Mutating a minibinder against an SCP2 domain-containing protein

The target is an SCP2 domain-containing protein from Pseudomonadota: MTPPDRFARLPRLLAADADLMRRGHWLTVECRIDIGAEPFFLSISAGAIANLDRGLRLMRSTAFTFRAAEEAWARYWEPIPKPGWHDLFALTKRGAASMEGDLRPLLQNLQYFKDLLALPRLAQGA

The 64-residue binder that serves as the first parent sequence is: SEEMEELEQEIEDAVERGDVDAAVEATIKYLEELADEEDGEDAEEEREEMERYVRRAFRPLDEQ

Predicted structure:
């Protein structure tokens, strides 16, 4: 299963995790997650995913973008990632990922986003 | 780790109250802890690079 296909399962993965949704219940944000050349537009409403659009959307307004190469996401989503590939900040520090835009919603909800973006580890191709 | 979780909470709290300097410091400590888990060393040069990176990333918070 390709990294974009794994990420596309995020709404089902989050829906199965009531505790995580509850932890993010004060969060409403529009953001963009790029998996290599494939942008995803993620709408979070009260900690749940209201929408996940795969593919470029012109004129879409988002608070921030988190972007990484497909291979970086593949390493990040291994069931037990190696040190340096296991953490969103580790990816950005090594230059494998970048963040841009208004990072306030991401940083205010850092633990939520770290757990959210790690959910595809559960969607293995096996 | 417990230390990483505490630093994550410090980052969240500092950003919530708009304390950019505290948010930057907590993020730098977080990045330093990550470097301890990797094969990195040379803490002084890495700290200066980390601070520049974090200040650049947090600039929108500083300027509203």
């Amino acid at each position: 299963m390709t990294p974009p296909d794994r990420f596309a399962r995020l709404p089902r993965l989050l829906a199965a995790d009531a505790d995580l949704m509850r932890r993010g219940h004060w969060l409403t944000v529009e953001c963009r997650i790029d998996i290599g050349a494939e942008p995803f537009f993620l709408s979070i409403s009260a900690g749940a995913i209201a929408n996940l659009d795969r593919g470029l959307r012109l004129m879409r307004s988002t608070a921030f973008t988190f972007r990484a190469a497909e291979e970086a996401w593949a390493r990040y989503w291994e069931p037990i990632p190696k040190p340096g590939w296991h953490d969103l900040f580790a990816l950005t520090k090594r230059g494998a990922a970048s963040m841009e835009g208004d990072l306030r919603p991401l940083l205010q909800n850092l633990q939520y986003f770290k757990d959210l973006l790690a959910l595809p580890r559960l969607a293995q191709g096996a | 780790s417990e230390e990483m979780e505490e630093l994550e909470q410090e980052i969240e709290d500092a950003v919530e109250r708009g304390d950019v300097d505290a948010a930057v410091e907590a993020t730098i400590k977080y990045l330093e802890e990550l470097a301890d888990e990797e094969d990195g060393e040379d803490a002084e040069e890495e700290r200066e690079e980390m601070e520049r990176y974090v200040r650049r990333a947090f600039r929108p918070l500083d300027e509203q």

All structures and binding outcomes here are computed predictions, not measurements.

What happens when the binder has arginine in place of Glu38 and alanine in place of Pro60? Predicted affinity is about level, so the parent sequence stays. Glu38 lies against the target's Gly84 and forms a salt bridge with its Arg94, whereas Arg38 only grazes target Lys93. Ala60 gives up a faint contact with target Arg104. The salt bridge appears dispensable in this setting.

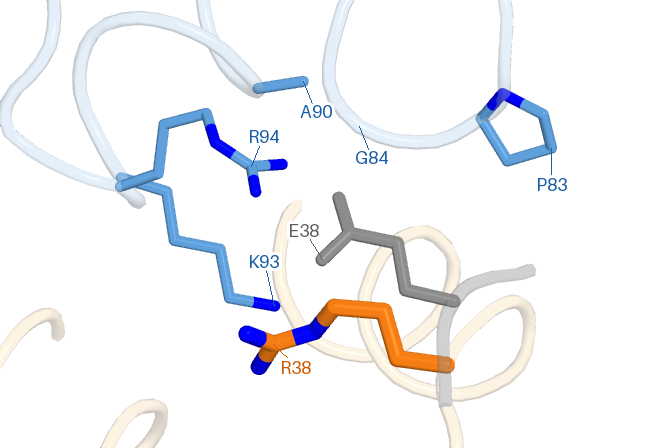
Arginine (orange) in place of Glu38 (gray), with target residues in blue, including Gly84, Lys93 and Arg94. These views use one predicted model apiece and draw its polar contacts as dashes; the text counts only contacts that most of the models share.

How does the binder fare with alanine in place of Ile11 and tyrosine in place of Leu61? Predicted affinity falls steeply. The mutant cannot be placed reliably on the target, so its contacts are unknown. In the parent sequence, Ile11 on the first helix rests against target Leu107 and Leu110, while Leu61, in a loop, skims target Asp102. Alanine may be too small to cover those leucines, though the tyrosine could also be responsible.

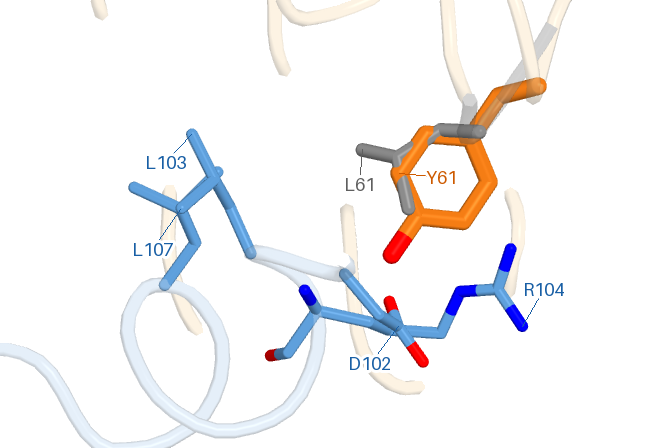
Tyrosine in place of Leu61, overlaid on the parent's pose near target Asp102, Leu103, Arg104 and Leu107.

What follows from glutamine in place of Glu8 and valine in place of Glu12? This mutant comes out far behind in the prediction, with no dependable binding arrangement. On the parent's first helix, Glu8 pairs with target Lys114, and Glu12 hydrogen-bonds to the backbone of target Leu110 and Gln111. A valine side chain cannot make such bonds, a plausible cost that is inseparable here from the charge lost at position 8.

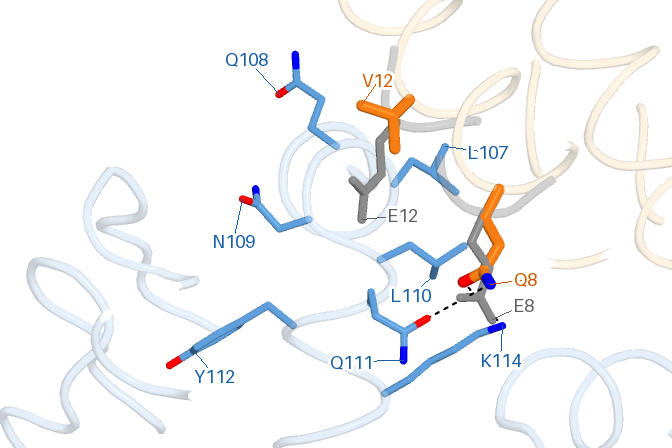
Glutamine in place of Glu8 and valine in place of Glu12, near target Leu110, Gln111 and Lys114.

What about proline in place of Leu34 and phenylalanine in place of Leu61? The mutant is expected to be a much weaker binder, and its placement is uncertain. Leu34, on the second helix, normally meets target Asp87, Phe89 and Ala90. Proline lacks the backbone hydrogen that a helix uses for bonding, so it may disturb both helix and contact. The phenylalanine's share is unknown.

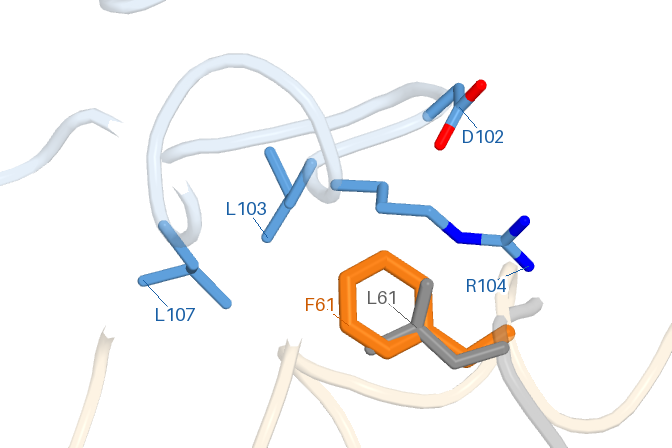
Phenylalanine in place of Leu61, near target Asp102, Leu103, Arg104 and Leu107.

Where do serine in place of Glu16 and phenylalanine in place of Met50 leave the design? Predicted affinity rises, and this mutant becomes the parent sequence. Position 16 only brushes target Gln108, before and after. On the third helix, Phe50 settles against target Lys93, which methionine hardly reaches, and binder Glu38 gains contact with target Pro83. A ring lying along lysine's hydrocarbon stem could explain the gain, although neither mutation is tested alone.

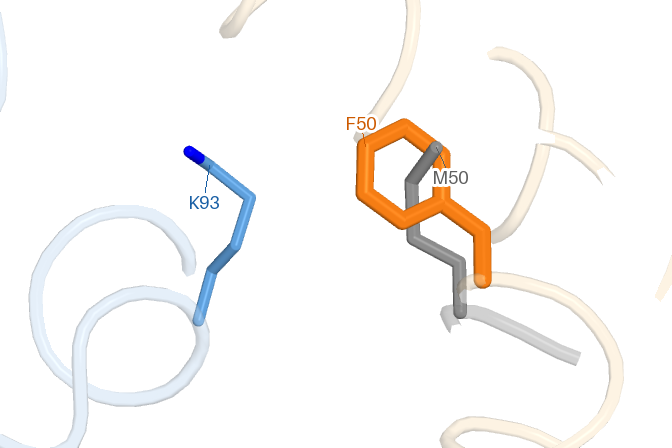
Phenylalanine in place of Met50, beside target Lys93.

What is the effect of asparagine in place of Glu38 and aspartate in place of Phe50? The prediction hardly moves, and the parent sequence is kept. Asn38 loses the salt bridges to target Lys93 and Arg94, but binder Asp50 and Glu46 now both pair with that lysine. Binder Leu61 also gains a backbone hydrogen bond with target Arg104. The new polar contacts may offset the lost ones.

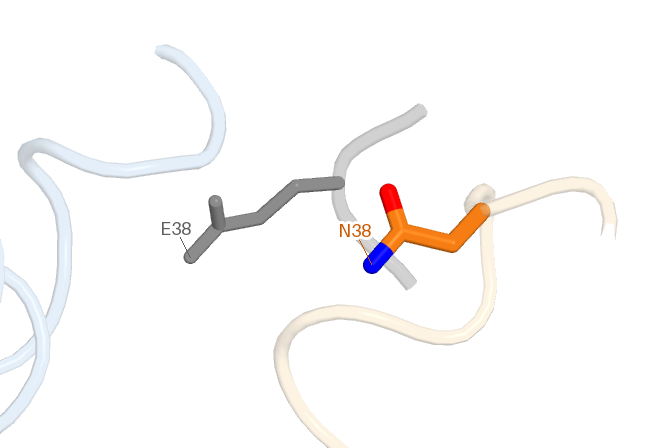
Asparagine in place of Glu38, with the parent overlaid on the mutant's pose and no target residue near enough to draw.

How does a mutant with glutamine in place of Glu12 and serine in place of Val15 compare? It scores about level with the parent sequence and is not adopted. Gln12 keeps the hydrogen bonds to the backbone of target Leu110 and Gln111, suggesting that bonding matters more here than charge. Ser15 loses touch with target Arg104 but adds a backbone hydrogen bond with target Gln108.

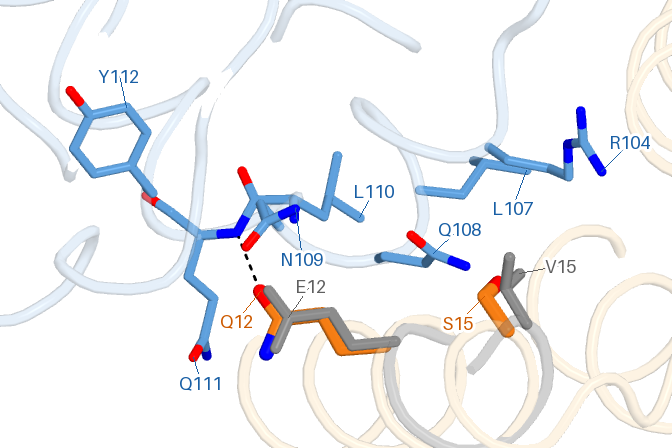
Glutamine in place of Glu12 and serine in place of Val15, near target Arg104 and Leu107 through Tyr112.

What comes of isoleucine in place of Val15 and methionine in place of Glu38? Predicted affinity falls. Ile15 meets the same target residues as valine, while Met38 keeps target Gly84 but cannot form salt bridges with Lys93 and Arg94. Binder Leu61 also loses its contact with target Arg104. Other mutants shed the bridging at position 38 without penalty, so that loss alone is an incomplete explanation.

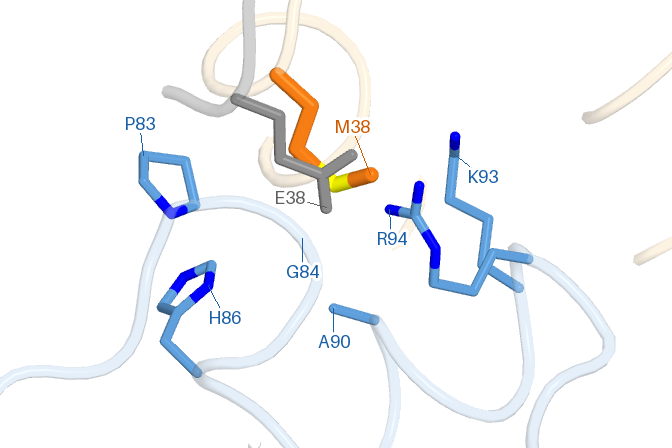
Methionine in place of Glu38, near target Pro83, Gly84, Lys93 and Arg94.

And with histidine in place of Gln9 and threonine in place of Val15? Expected binding is essentially unchanged, so the parent sequence stands. His9 leans on target Gln111 where glutamine makes a hydrogen bond, and binder Glu8 picks up a bond to that residue. Threonine, close to valine in shape, preserves the contacts with target Arg104, Leu107 and Gln108, which may be why it is tolerated.

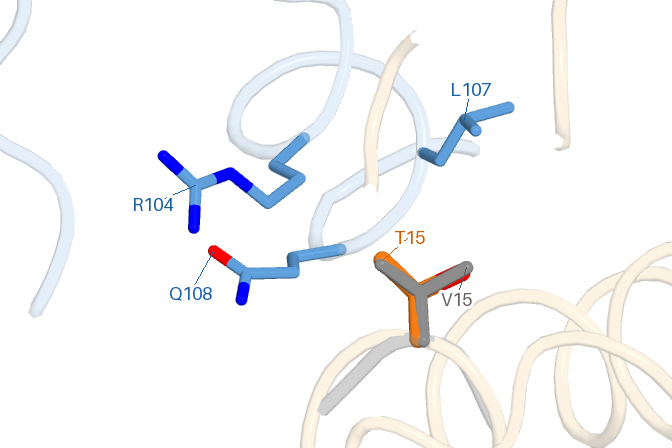
Threonine in place of Val15, beside target Arg104, Leu107 and Gln108.

How does the prediction respond to tyrosine in place of Glu8 and proline in place of Leu61? The mutant comes out ahead, and both mutations are carried forward. Glu8 holds a negative charge near the target's likewise negative Asp87. Tyr8 instead hydrogen-bonds to that aspartate and reaches target Phe89, while retaining the target's Leu110, Gln111 and Lys114. Pro61 lets go of target Arg104. Relief of repulsion and added aromatic contact are likely reasons, though proline may contribute.

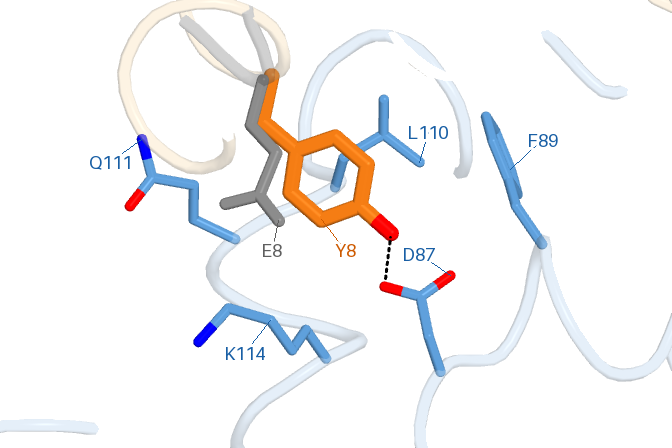
Tyrosine in place of Glu8, among target Asp87, Phe89, Leu110, Gln111 and Lys114.

What do asparagine in place of Tyr8 and tryptophan in place of Phe58 do? Predicted affinity falls sharply. Asn8 hydrogen-bonds to target Gln111 and Lys114 but no longer reaches the target's Asp87 or Phe89, and binder Glu5 loses its backbone hydrogen bond with Gln111. Either ring at position 58 only grazes target Arg104. A small polar group seems a poor substitute for tyrosine, but tryptophan may carry its own cost.

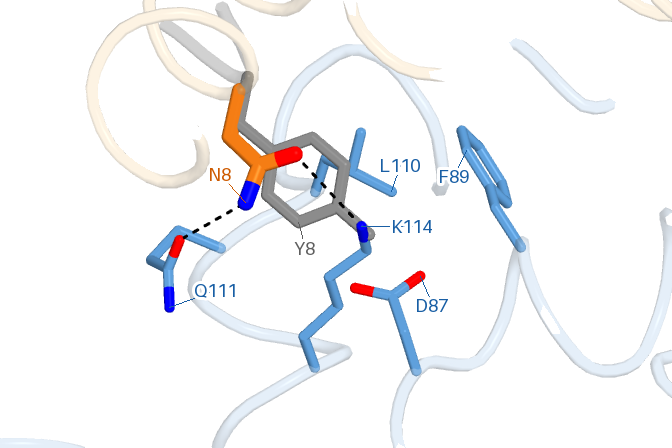
Asparagine in place of Tyr8, among target Asp87, Phe89, Leu110, Gln111 and Lys114.

What results from glutamate in place of both Asp21 and Gly40? The mutant is expected to be a stronger binder and takes over as the parent sequence. Neither original residue has a lasting contact with the target, nor does Glu21. Glu40, however, reaches from a loop to form salt bridges with target Lys93 and Arg94, and binder Leu34 gains contact with that lysine. Extra negative charge beside this basic pair is the likelier source of the gain.

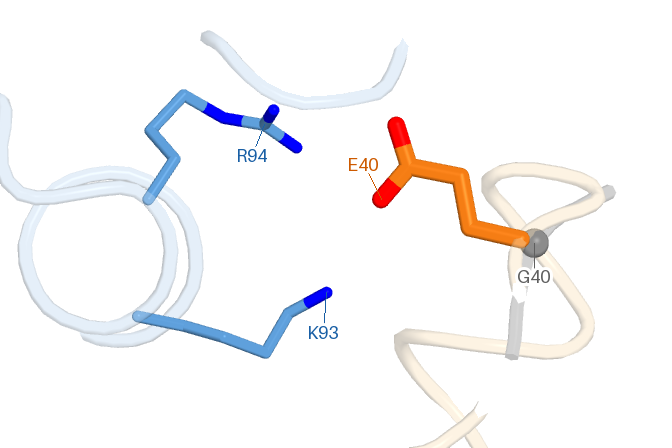
Glutamate in place of Gly40, beside target Lys93 and Arg94.

How does the design do with aspartate in place of Glu38 and glycine in place of Ala57? It scores far below the parent sequence and sits differently on the target. Asp38 loses the contacts with target Pro83, Gly84, Lys93 and Arg94, and Gly57 loses target Arg104. Both new residues are shorter and less favorable in helices, so reduced reach or a less stable fold could be involved.

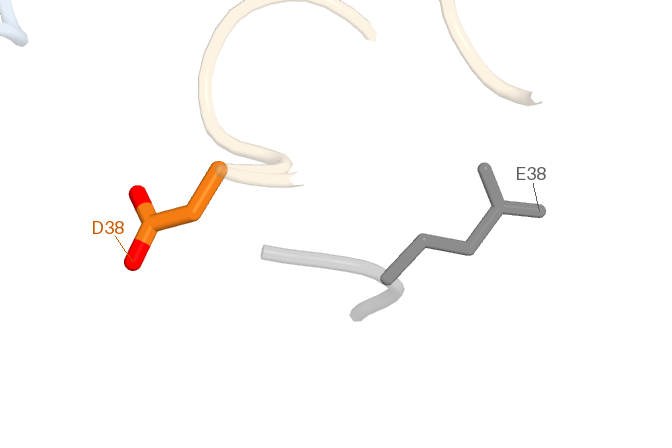
Aspartate in place of Glu38, with the parent superimposed on the mutant's pose and no target residue within drawing range.

What if the binder carries valine in place of Leu31 and glutamine in place of Glu37? Much weaker binding is predicted, and no trustworthy pose emerges. On the parent's second helix, Leu31 just reaches target Lys93 and Glu37 hydrogen-bonds to target His86. Glutamine could in principle bond there too, so these contacts do not readily explain so large a drop.

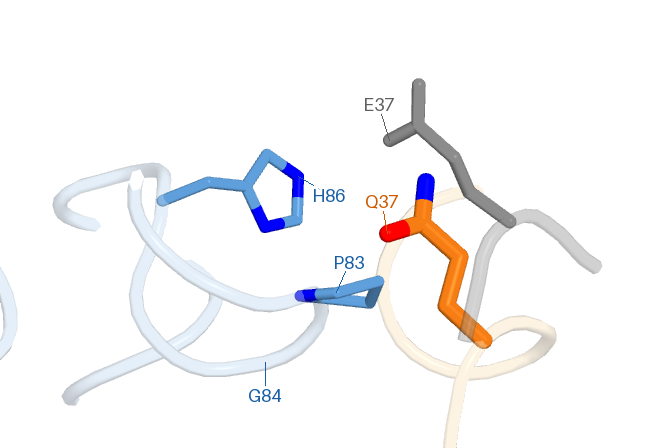
Glutamine in place of Glu37, near target Pro83, Gly84 and His86.

Where does a mutant with asparagine in place of Tyr8 and isoleucine in place of Tyr53 land? It comes out far behind in the prediction. Asn8 again misses target Phe89. On the third helix, Tyr53 lies against target Thr92, Met99 and Leu103 and hydrogen-bonds to the methionine's backbone, whereas isoleucine has no hydroxyl and meets them only lightly. The bond from binder Glu37 to target His86 also disappears. Either missing tyrosine could account for the decline.

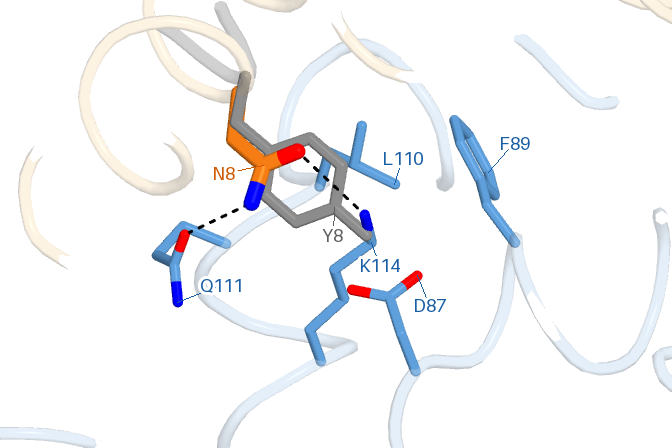
Asparagine in place of Tyr8, with target Asp87, Phe89, Leu110, Gln111 and Lys114.

What is the outcome with aspartate in place of Glu38 and arginine in place of Glu49? Predicted affinity falls a long way, and the binder shifts position. Asp38 loses the salt bridges to target Lys93 and Arg94, and Arg49 gives up a slight contact with target Thr92. Both mutants containing Asp38 change pose, which casts suspicion on aspartate. Short reach cannot be the whole story, since the similarly sized asparagine is tolerated in an earlier mutant.

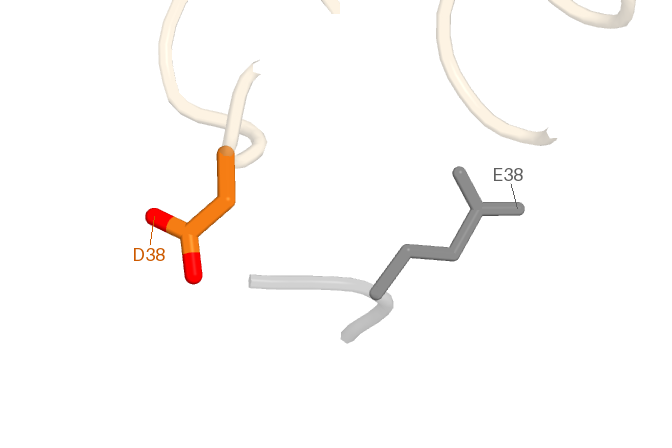
Aspartate in place of Glu38, with the parent laid over this mutant's pose and no target residue close enough to show.

What changes with alanine in place of Val15 and isoleucine in place of Val54? The mutant scores below the parent sequence. Ala15 still meets target Leu107 and Gln108 and adds a backbone hydrogen bond with the latter, while Ile54 on the third helix rests more fully against that leucine than valine does. These apparent gains leave the decline unexplained.

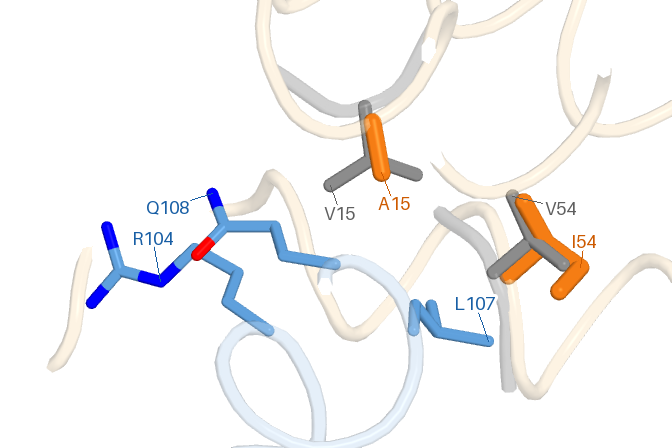
Alanine in place of Val15 and isoleucine in place of Val54, near target Arg104, Leu107 and Gln108.

How do tryptophan in place of Phe58 and glycine in place of Pro61 affect the design? It is expected to be a far weaker binder. Trp58 adds only a glancing contact with target Arg104, and position 61 makes no lasting contact either way, so the interface offers little explanation. Both mutants containing Trp58 fare badly, hinting that the larger ring fits poorly within the binder, though glycine may also loosen the loop.

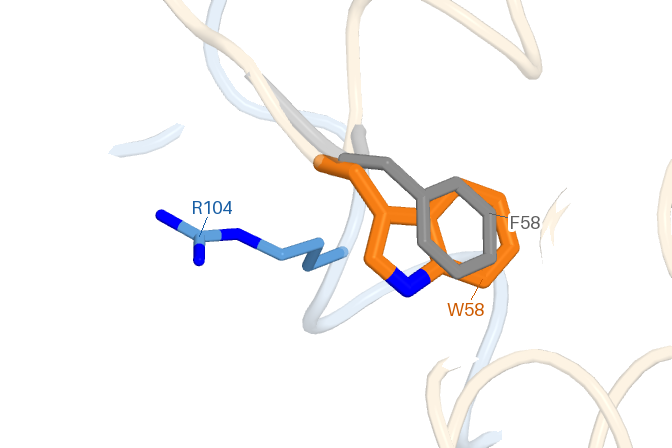
Tryptophan in place of Phe58, beside target Arg104.

The best design overall is the mutant that introduces Glu21 and Glu40 while inheriting Tyr8, Ser16, Phe50 and Pro61. Its predicted affinity is far above the starting design's, and its interface is modelled with confidence. Its sequence is: SEEMEELYQEIEDAVSRGDVEAAVEATIKYLEELADEEDEEDAEEEREEFERYVRRAFRPPDEQ

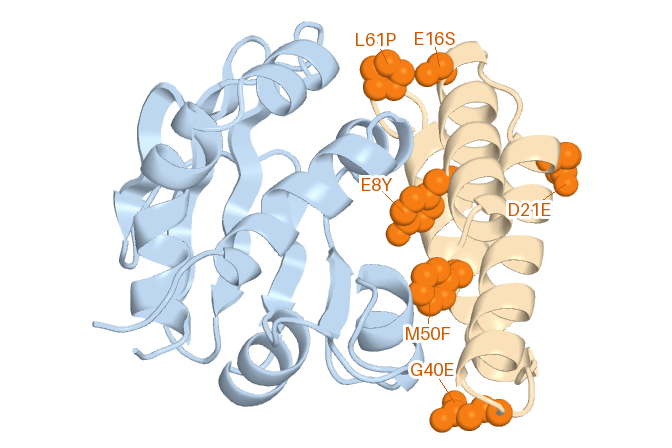
The final complex, with the target pale blue, the binder pale orange and side chains that differ from the start as orange spheres.

On the binder's first helix, the predictions favor tyrosine at position 8, against target Phe89 and Leu110, and a hydrogen-bond acceptor, glutamate or glutamine, at 12 for the backbone of target Leu110 and Gln111. Binder Ile11 and Val15 supply nonpolar contact nearby, with serine or threonine tolerated at 15.

Along the second helix and the following loop, the favored design sets Tyr30 and Leu34 against target Asp87 and Phe89, Glu37 toward target His86, and glutamates at 38 and 40 beside target Lys93 and Arg94. The third helix offers aromatic rings: Phe50 for target Phe89, Thr92 and Lys93, and Tyr53 for target Met99 and Leu103.

The predictions disfavor mutants that shrink binder Tyr8, Ile11 or Tyr53, or that carry valine at 12, proline at 34, aspartate at 38, tryptophan at 58, an aromatic ring at 61, or Val31 together with Gln37. Because every mutation is tested alongside another, each of these single-position preferences remains an inference.